Scientist: This site is awkward chemically. A greasy patch, spread over helix, strand and a proline-containing loop, sits among scattered acids and bases. A binder has to cover the grease without leaving a charge unpaired or beside its like. The target is BamE, a subunit of the beta-barrel assembly machine, from an unclassified Janthinobacterium. Its sequence, possibly one domain of the protein, is MQIKLVPTLIIATLLAGCSGAPSESEVRDALSREMTLQTPSFLQVDIPGVVAKIKVLGCSKADTSGYLCDIQGVEGQVSGMRFIKTDKGWSVARK
The binder is an antibody Fv, and the starting heavy and light chains are VH: QVQLVQSGGGVVQPRRSLRLSCAASGFTFSLLAMHWVRQAPGKGLEWVAVINYSGKDEYYADSVKGRFTVSRDNSKNTLYLQMNSLRAEDTSVYYCARLHLIFGPPGFLEPYLDTWGQGTLVTVSS VL: QPVLTQPPSASGSPGQRVTISCSGSSSNDVSLYVNWYQQLPGTAPKLLIYSNDERPSGVPDRFSGSKSGTSASLAISGLQSEDEAVYYCAAFGDPDNPRVVFGGGTKLTVL

A model of the two together, with the target as the first chain:
């Protein structure tokens, strides 16, 4: 996904910006933080276990801001979720 | 395919005890909290209790606190409600329900009770 | 303790639209999101609407939900005789206790 160009002797780069999308681990971290911030009822589920079972099927740049990622949940349901980069890392965008 | 199958109801005298069971299948039981909800004849739904995914934390409605104990055995995918010191006002259909999370549009991280058992009637009468 | 208030009854004729309200007692006590359950006679409650306005798979699009402030509404368009049921709103609104608060239920009669 991300392409890093390392110039031979000069060169290169680059690595930055091959994709602006969050990685799967960054998505998992964002989901874990959002679930931890939820009401006490979220704390009644195994957040690490849930997050470990999700799959990130792909991300694309969102029309508004950030990236829209297709997330496959624990029981196979696929949903789009938007992620934005903040000072604290990637976060789930609340619409 | 997600199923909650209940058992253990019946007619009992006041101050006696009864244990309800709720057998789960078709999902990873140990990831999710489980709830008990009851409904007295002709009345609305009343939340009774919740137990967290591991079975270590339990919360109860004031009406049953000290008398009812929720528990779970994750190795058997089974939820229990031990009902002690039963009173006539405990007469109800008792439902188990699972707490589930679905990722999606705004609000998709909010928990909700998505699957309910068939209900078990408990009648407390002399 | 938060309270969710519903009218005890509602009615409509086949093909009409009916709405059922659900009002919270305090904005701090009602979660951001309201769920709706349908209970057909003699059956367990069934999830009808979650997260204010989302339908689970298999629920017809003539059922819709909305929320404004501490008030939520369930709308049923194209009313059919099989819609005769009791409808409950519910919320997880207590930040210190992971419990569900149910409204008192609204009995819908199809005339």
């Amino acid at each position: 996904m991300q392409i890093k160009l390392v110039p031979t002797l000069i060169i290169a780069t680059l690595l930055a910006g091959c994709s602006g999308a969050p990685s799967e681990s960054e998505v998992r971290d964002a989901l874990s933080r959002e679930m931890t911030l939820q009401t006490p009822s979220f704390l009644q589920v195994d957040i690490p276990g849930v997050v470990a079972k999700i799959k990130v099927l792909g991300c694309s740049k969102a029309d508004t801001s950030g990236y829209l990622c297709d997330i496959q949940g624990v029981e196979g349901q696929v949903s789009g979720m938007r992620f934005i980069k903040t000072d604290k890392g990637w976060s789930v965008a609340r619409k | 395919q997600v199923q909650l199958v209940q058992s253990g109801g019946g007619v009992v005298q006041p101050r006696r005890s009864l244990r309800l069971s709720c057998a789960a299948s078709g999902f990873t039981f140990s990831l999710l909290a489980m709830h008990w909800v009851r409904q007295a004849p002709g009345k609305g739904l009343e939340w009774v209790a919740v137990i967290n995914y591991s079975g270590k934390d339990e919360y109860y409605a004031d009406s049953v606190k000290g008398r009812f104990t929720v528990s779970r055995d994750n190795s058997k995918n089974t939820l229990y409600l031990q009902m002690n010191s039963l009173r006539a006002e405990d007469t109800s259909v008792y439902y188990c329900a699972r707490l589930h999370l679905i990722f999606g549009p705004p609000g998709f991280l909010e928990p909700y009770l998505d699957t309910w058992g068939q209900g078990t009637l408990v009648t407390v009468s002399s | 303790q938060p309270v969710l208030t519903q009218p005890p009854s509602a009615s409509g004729s086949p093909g009409q639209r009916v709405t059922i309200s659900c009002s919270g007692s305090s904005s701090n006590d009602v979660s951001l999101y309201v769920n709706w359950y349908q209970q057909l006679p003699g059956t367990a409650p069934k999830l009808l609407i979650y997260s204010n306005d989302e339908r689970p798979s298999g629920v017809p699009d003539r059922f819709s939900g909305s929320k404004s402030g501490t008030s939520a509404s369930l709308a049923i368009s194209g009313l059919q005789s099989e819609d005769e049921a009791v409808y409950y709103c519910a919320a997880f609104g207590d930040p210190d206790n992971p419990r569900v608060v149910f409204g008192g239920g609204t009995k819908l009669t199809v005339l």

Colleague: Count residues straight along each chain, not by an antibody scheme. Keep in mind that every structure and every verdict here is computed; no assay has tested any of them. In the starting model, heavy-chain CDR-H1 and CDR-H2 lie along the target loop from F42 to D46, with L31 reaching the helix residues G49, V50 and K53. CDR-H3 runs towards M35, E75 and M81, and light-chain P98 meets Q44.

Scientist: Start with heavy-chain L31->Y in CDR-H1 and L99->N in CDR-H3. How is binding affected?

Colleague: Positively, by prediction. Y31 keeps the backbone pairing with target D46 and the contact with G49 and V50, and trades K53 for V74. At 99, a light touch on V45 becomes a light touch on L43. The whole pose shifts too, so the gain can't be pinned on either replacement. A plausible reason is that tyrosine's larger ring covers more of this mixed surface. Both carry forward.

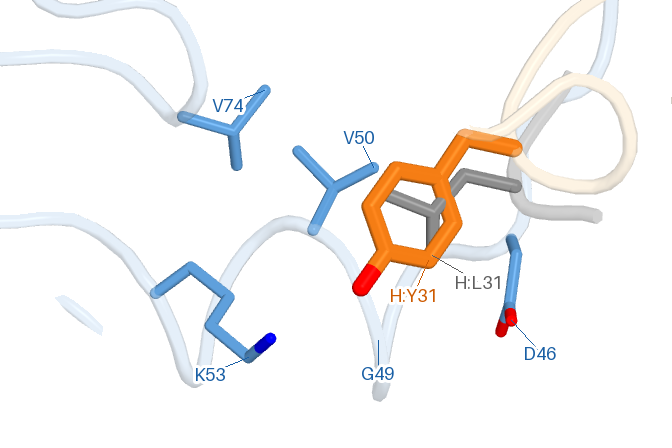
Close-up of heavy-chain L31->Y, with the old side chain in gray, the new one in orange and target residues D46, G49, V50, K53 and V74 in blue. Here and below, any dashes link polar atoms that lie close in one sampled model; a bond that most other predictions lack is treated as absent in the text.

Scientist: Next, heavy-chain A33->P in CDR-H1 with P111->H in CDR-H3. Stronger binder, weaker binder, or no change?

Colleague: Stronger binder, as modelled. A33 touches only target L43, while P33 lies against L43, Q44 and V45. H111 stays against L43, just as P111 does. The wider nonpolar contact at 33 may help, but the two changes arrive together and the credit stays shared. Both join the running best.

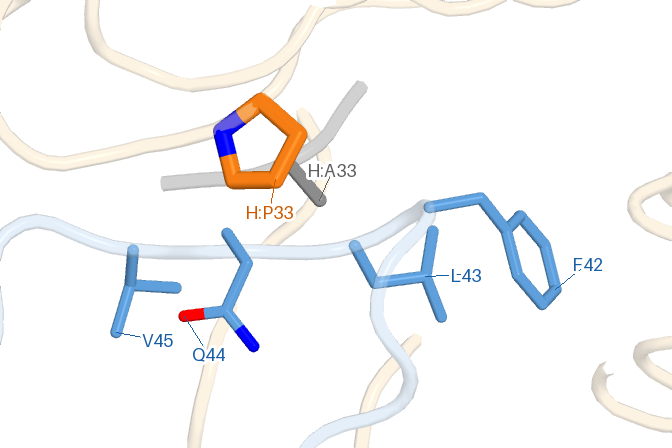
Close-up of heavy-chain A33->P beside target residues F42, L43, Q44 and V45.

Scientist: Now two basic residues in CDR-H1: heavy-chain F27->K and Y31->R. Does this mutant compromise binding relative to the running best?

Colleague: Yes, it is predicted to compromise it badly. F27 makes only slight contact with target E75, and K27 makes no steady contact at all. R31 gains a salt bridge with D46 but gives up V50 and V74, and its positive charge ends up close to that of K53. That repulsion probably costs something, though the pair can't be separated. The running best stands.

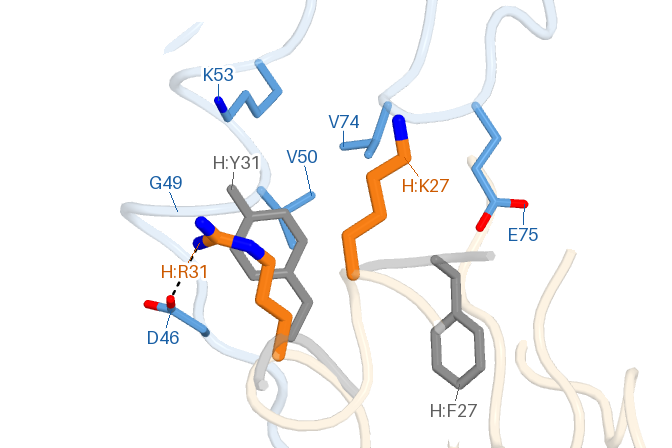
Close-up of heavy-chain Y31->R and F27->K, with target residues D46, G49, V50, K53, V74 and E75.

Scientist: Try heavy-chain P33->N together with light-chain F92->M in CDR-L3. Does that leave the binder holding the target better or worse than the running best?

Colleague: Much worse, according to the prediction. In the running best, P33 covers target L43, Q44 and V45, and light-chain F92 sits against F42 and L43. For the mutant, the model settles on no reliable placement, so there are no new contacts to read. Polar asparagine may suit this greasy stretch poorly, but that is a guess, and methionine could share the blame. Neither is kept.

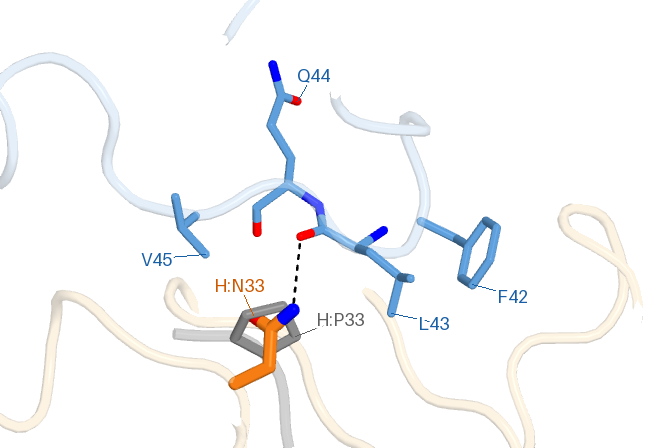
Close-up of heavy-chain P33->N near target residues F42, L43, Q44 and V45.

Scientist: If I introduce heavy-chain Y31->F and light-chain G93->R, does binding go down?

Colleague: No, it is expected to hold steady. F31 loses the side-chain hydrogen bond to the backbone of target G49 but keeps everything else: D46, G49, V50, K53 and V74. At light-chain 93, a faint contact with F42 disappears. The tyrosine hydroxyl seems to add little here, perhaps because the ring does most of the covering. The running best is unchanged.

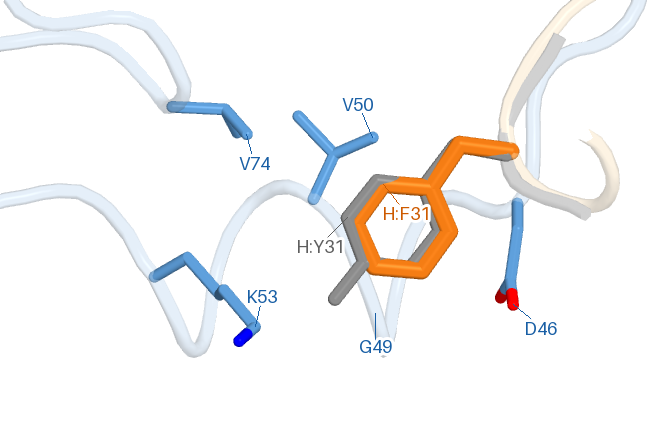
Close-up of heavy-chain Y31->F with target residues D46, G49, V50, K53 and V74.

Scientist: How is binding affected by heavy-chain Y53->E in CDR-H2 plus F103->Y in CDR-H3?

Colleague: Very negatively, in the model. Y53 lies over target Q44, V45 and D46; E53 loses V45 and D46 and touches L43 and Q44 instead. F103 sits among M35, I54 and M81, whereas Y103 moves to M1 and M35 and hydrogen-bonds T39. The pose shifts, and Y31 loses its backbone pairing with D46. An acid placed near D46 is a likely problem, though Y103 may contribute. The mutant is dropped.

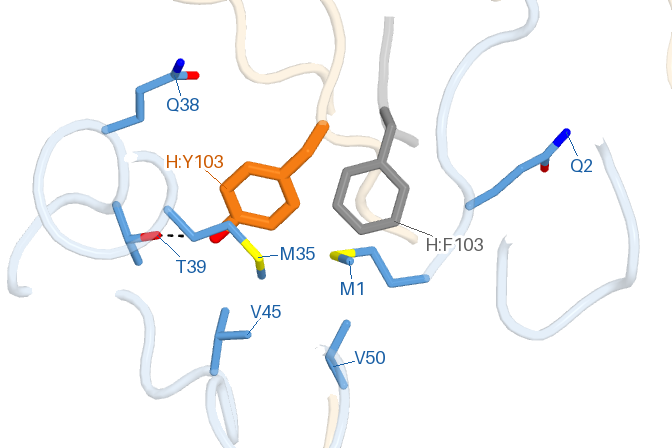
Close-up of heavy-chain F103->Y with target residues M1, Q2, M35, Q38, T39, V45 and V50.

Scientist: Sort heavy-chain Y31->L with Y53->F into a bin: stronger, weaker, or no change?

Colleague: No change, by prediction. L31 keeps the D46 backbone pairing and the contact with G49, V50 and K53, losing only V74 and the hydrogen bond to G49. F53 reproduces every contact of Y53, on target Q44, V45 and D46. Both newcomers are nonpolar and bulky, which seems to be enough. The running best stays as it is.

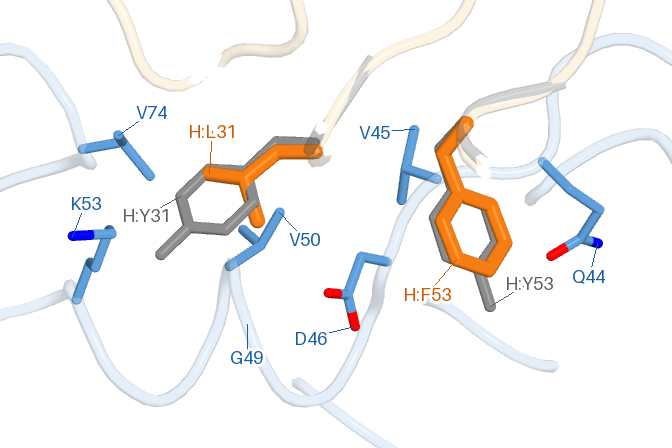
Close-up of heavy-chain Y31->L and Y53->F with target residues Q44, V45, D46, G49, V50, K53 and V74.

Scientist: What about heavy-chain Y53->L and Y59->G, both in CDR-H2? Does that compromise binding?

Colleague: Yes, and the predicted loss is large. L53 still reaches target Q44, V45 and D46, so its listed contacts don't explain the drop. At 59, the tyrosine rests on F42, and glycine, with no side chain, leaves only a trace of that. Losing that ring is the more visible damage, but nothing here isolates it. Neither is carried forward.

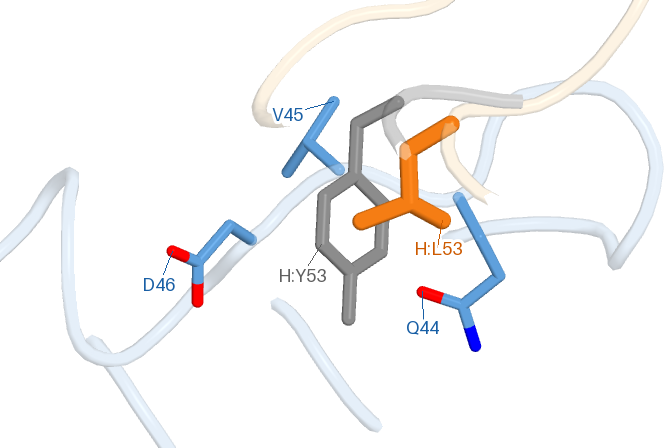
Close-up of heavy-chain Y53->L with target residues Q44, V45 and D46.

Scientist: Heavy-chain H35->L, at the end of CDR-H1, and light-chain D94->M in CDR-L3: better or worse than the running best?

Colleague: Neither; predicted binding looks about equal. H35 only grazes target L43, and L35 has no steady contact. Light-chain 94 grazes F42 either way. With so little contact at stake, a flat result is unsurprising. The running best remains.

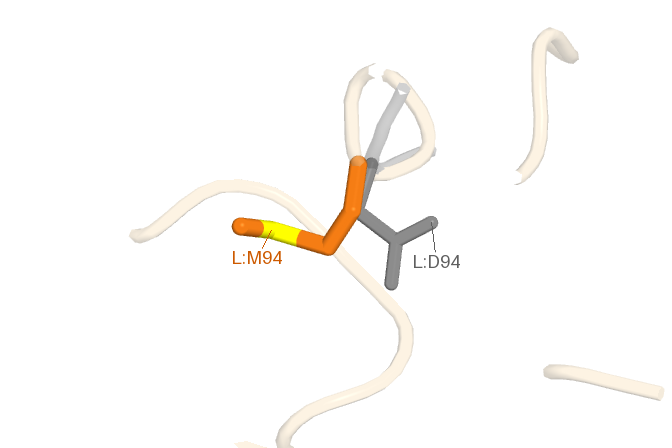
Close-up of light-chain D94->M, where no target residue is close enough to be drawn.

Scientist: If I introduce heavy-chain L32->Y in CDR-H1 and P105->M in CDR-H3, does binding drop?

Colleague: Yes, it is predicted to drop. On paper both gain: Y32 hydrogen-bonds target E75, and M105 finds M81, where L32 and P105 offer next to nothing. Elsewhere, though, Y31 loses K53 and its hydrogen bond to G49, and H100 loses E75. The new contacts may simply come at the expense of old ones. Both are discarded.

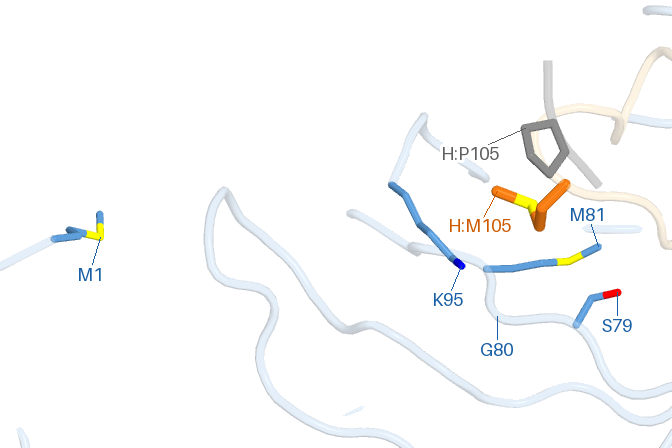
Close-up of heavy-chain P105->M with target residues M1, S79, G80, M81 and K95.

Scientist: How is binding affected by heavy-chain R98->Y in CDR-H3 and light-chain F92->I in CDR-L3?

Colleague: Negatively, as computed. R98 forms a salt bridge with target E75, and Y98 offers only a hydrogen bond. Light-chain F92 covers F42 and L43; I92 keeps F42 but swaps L43 for P40. Losing the charge pairing with E75 is a reasonable suspect, with the smaller, non-aromatic I92 as another. The running best holds its place.

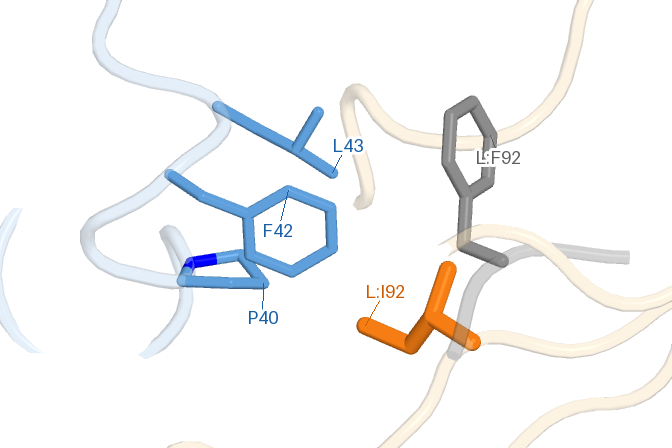
Close-up of light-chain F92->I with target residues P40, F42 and L43.

Scientist: Which bin for heavy-chain N52->S in CDR-H2 with light-chain P98->E in CDR-L3?

Colleague: Weaker binder, by prediction. S52 actually improves on N52's faint touch of target Q44, pairing backbone to backbone with F42 and resting on it. Light-chain P98 sits on F42, while E98 moves to P40, and light-chain F92 also comes away from F42. A charged side chain is probably a poor match for that phenylalanine, though the two changes are tested only as a pair. Neither is adopted.

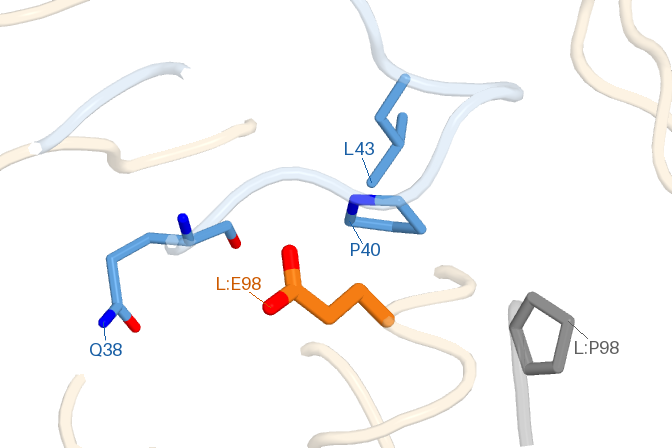
Close-up of light-chain P98->E, with the old binder laid onto the new pose and target residues Q38, P40 and L43.

Scientist: Does heavy-chain Y59->F in CDR-H2 with F103->L in CDR-H3 compromise binding?

Colleague: No, it is predicted to match the running best. F59 stays on target F42 just as Y59 does, so the hydroxyl looks dispensable. L103 keeps its backbone hydrogen bond to S79 but loses the side-chain contact with M35, I54 and M81. The contacts don't explain why that loss goes unpunished. The running best is not replaced.

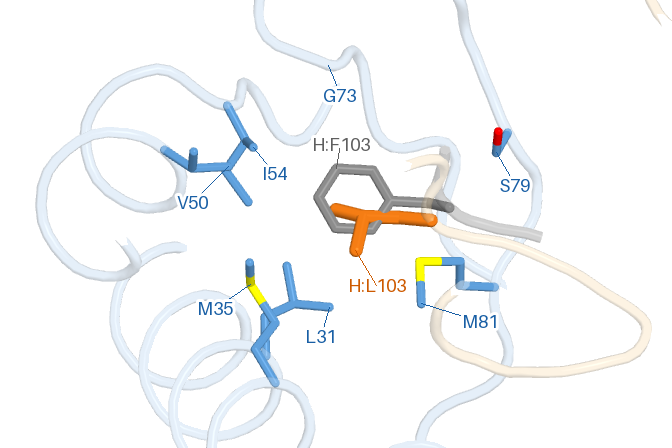
Close-up of heavy-chain F103->L with target residues L31, M35, V50, I54, G73, S79 and M81.

Scientist: Two more in CDR-H3: heavy-chain H100->F and F108->D. Better or worse than the running best?

Colleague: Better, according to the model. F100 keeps target E75 and adds Q77. The other position is a real trade: F108 lies across L31, E34, M35, Q38, M81 and V92, and D108 gives all of that up for a salt bridge with R94. Opposite charges pairing there may help, but the contacts alone don't show why the trade pays, or which replacement earns the gain. Both become part of the running best.

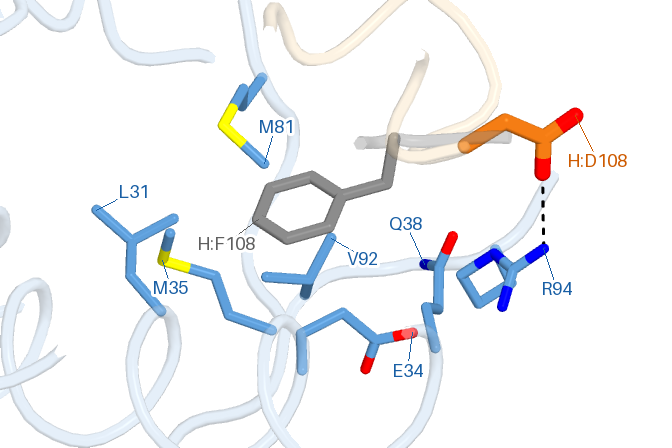
Close-up of heavy-chain F108->D with target residues L31, E34, M35, Q38, M81, V92 and R94.

Scientist: If I introduce heavy-chain G107->M in CDR-H3 and light-chain Y50->A in the framework, does binding go down?

Colleague: Yes, predicted binding falls. G107 makes a backbone hydrogen bond to target Q38; M107 loses it and lies on V92 and A93 instead. Light-chain 50 has no steady target contact before or after. The bulk of methionine may push this tight stretch out of place, since F103 also loses E34, but an indirect effect of Y50->A can't be excluded. Both are left out.

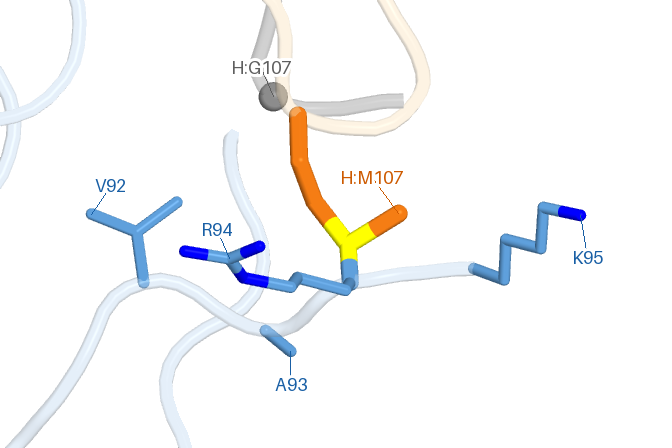
Close-up of heavy-chain G107->M with target residues V92, A93, R94 and K95.

Scientist: How is binding affected by heavy-chain L101->F and P106->G, again in CDR-H3?

Colleague: Positively, by prediction. L101 touches only target V45, while F101 reaches M35, V45 and V50. P106 and G106 both make slight contact at most, though neighboring P105 now pairs backbone to backbone with K95. The D108 salt bridge with R94 disappears, yet the mutant still ranks higher. A larger aromatic ring on a greasy patch is the likeliest help, without ruling out the glycine. Both are carried forward.

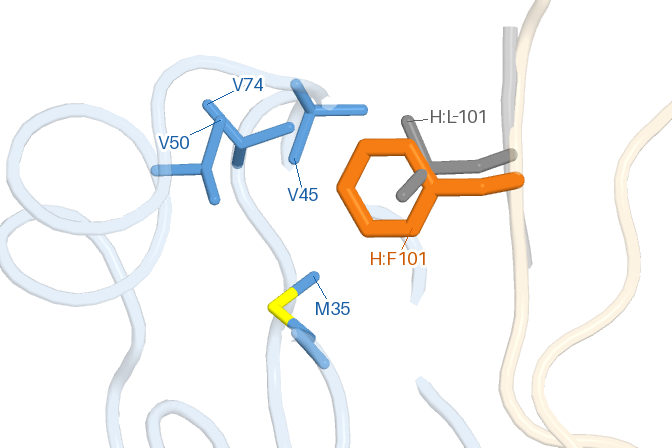
Close-up of heavy-chain L101->F with target residues M35, V45, V50 and V74.

Scientist: Heavy-chain G106->D and G107->A: stronger, weaker, or no change?

Colleague: No change, in the prediction. D106 forms a salt bridge with target R94, where G106 has only a slight touch. A107 gains a backbone hydrogen bond to Q38 and contact with V92 and A93. These additions bring no computed benefit, perhaps because a charge pair at an exposed edge is worth little. The running best stays.

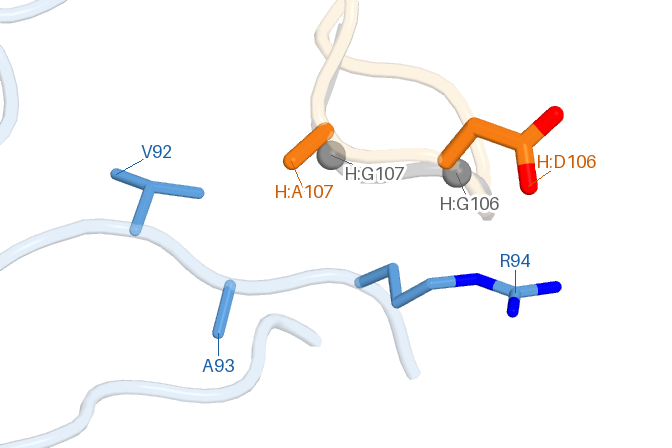
Close-up of heavy-chain G107->A and G106->D with target residues V92, A93 and R94.

Scientist: And heavy-chain N52->S in CDR-H2 with P105->S in CDR-H3? Does that compromise binding?

Colleague: No, it is predicted to match the running best. N52 hydrogen-bonds the backbone of target S41 and rests on F42; S52 keeps only F42. S105 retains the backbone pairing with K95, which doesn't depend on the proline side chain. The lost hydrogen bond seems to matter little. Neither replacement is taken up.

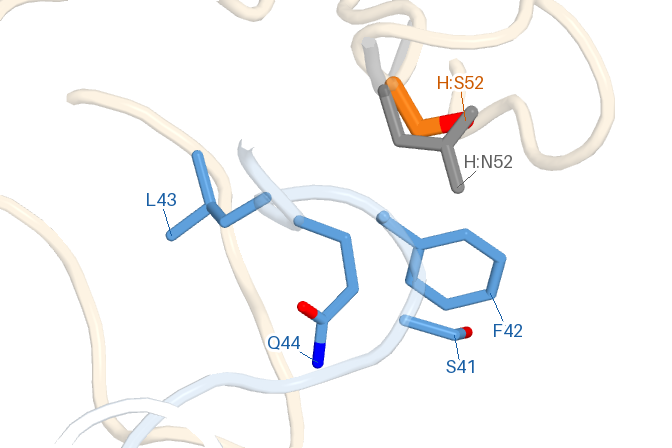
Close-up of heavy-chain N52->S with target residues S41, F42, L43 and Q44.

Scientist: So which design comes out on top overall?

Colleague: The one carrying heavy-chain L31->Y, A33->P, L99->N, H100->F, L101->F, P106->G, F108->D and P111->H, with the light chain untouched. It is predicted to be far better than the start, though whether it really binds is unknown. Its sequence is VH: QVQLVQSGGGVVQPRRSLRLSCAASGFTFSYLPMHWVRQAPGKGLEWVAVINYSGKDEYYADSVKGRFTVSRDNSKNTLYLQMNSLRAEDTSVYYCARNFFIFGPGGDLEHYLDTWGQGTLVTVSS VL: QPVLTQPPSASGSPGQRVTISCSGSSSNDVSLYVNWYQQLPGTAPKLLIYSNDERPSGVPDRFSGSKSGTSASLAISGLQSEDEAVYYCAAFGDPDNPRVVFGGGTKLTVL

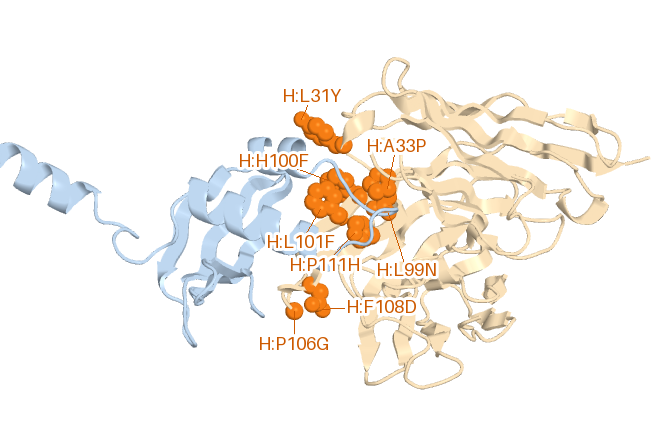
The whole final complex, with the target in pale blue, the binder in pale orange and the side chains that differ from the start as orange spheres.

Scientist: What does this target want from a binder, then?

Colleague: The predictions favor greasy, mostly aromatic side chains over the loop from F42 to D46 and the neighboring helix. Heavy-chain 31 accepts tyrosine, phenylalanine or leucine, but the mutant with arginine there, near K53, does badly. Heavy-chain 53 and 59 do well with tyrosine or phenylalanine; glutamate at 53, and leucine at 53 with glycine at 59, both appear in poor mutants. Proline suits 33, and phenylalanine at 101 fits the patch of M35, V45 and V50.

Scientist: And the charges?

Colleague: Keeping heavy-chain R98 opposite E75 looks wise, though its loss is tested only alongside a light-chain change. Acids facing R94 are less convincing: the D106 salt bridge adds nothing, and D108 stays in the best design without keeping its own. On the light chain, F92 and P98 are best left nonpolar over F42 and L43, again with the doubt that comes from paired changes. Heavy-chain 107 favors something small, glycine or alanine over methionine. Heavy-chain 103 tolerates leucine, while tyrosine there appears only in a mutant that fails badly.

Scientist: So what should be avoided?

Colleague: On these predictions, a positive charge beside K53, a negative one near D46 or on the F42 surface, and the loss of the rings that cover the loop. An extra contact isn't a gain in itself, either: several mutants add one and come out level or worse.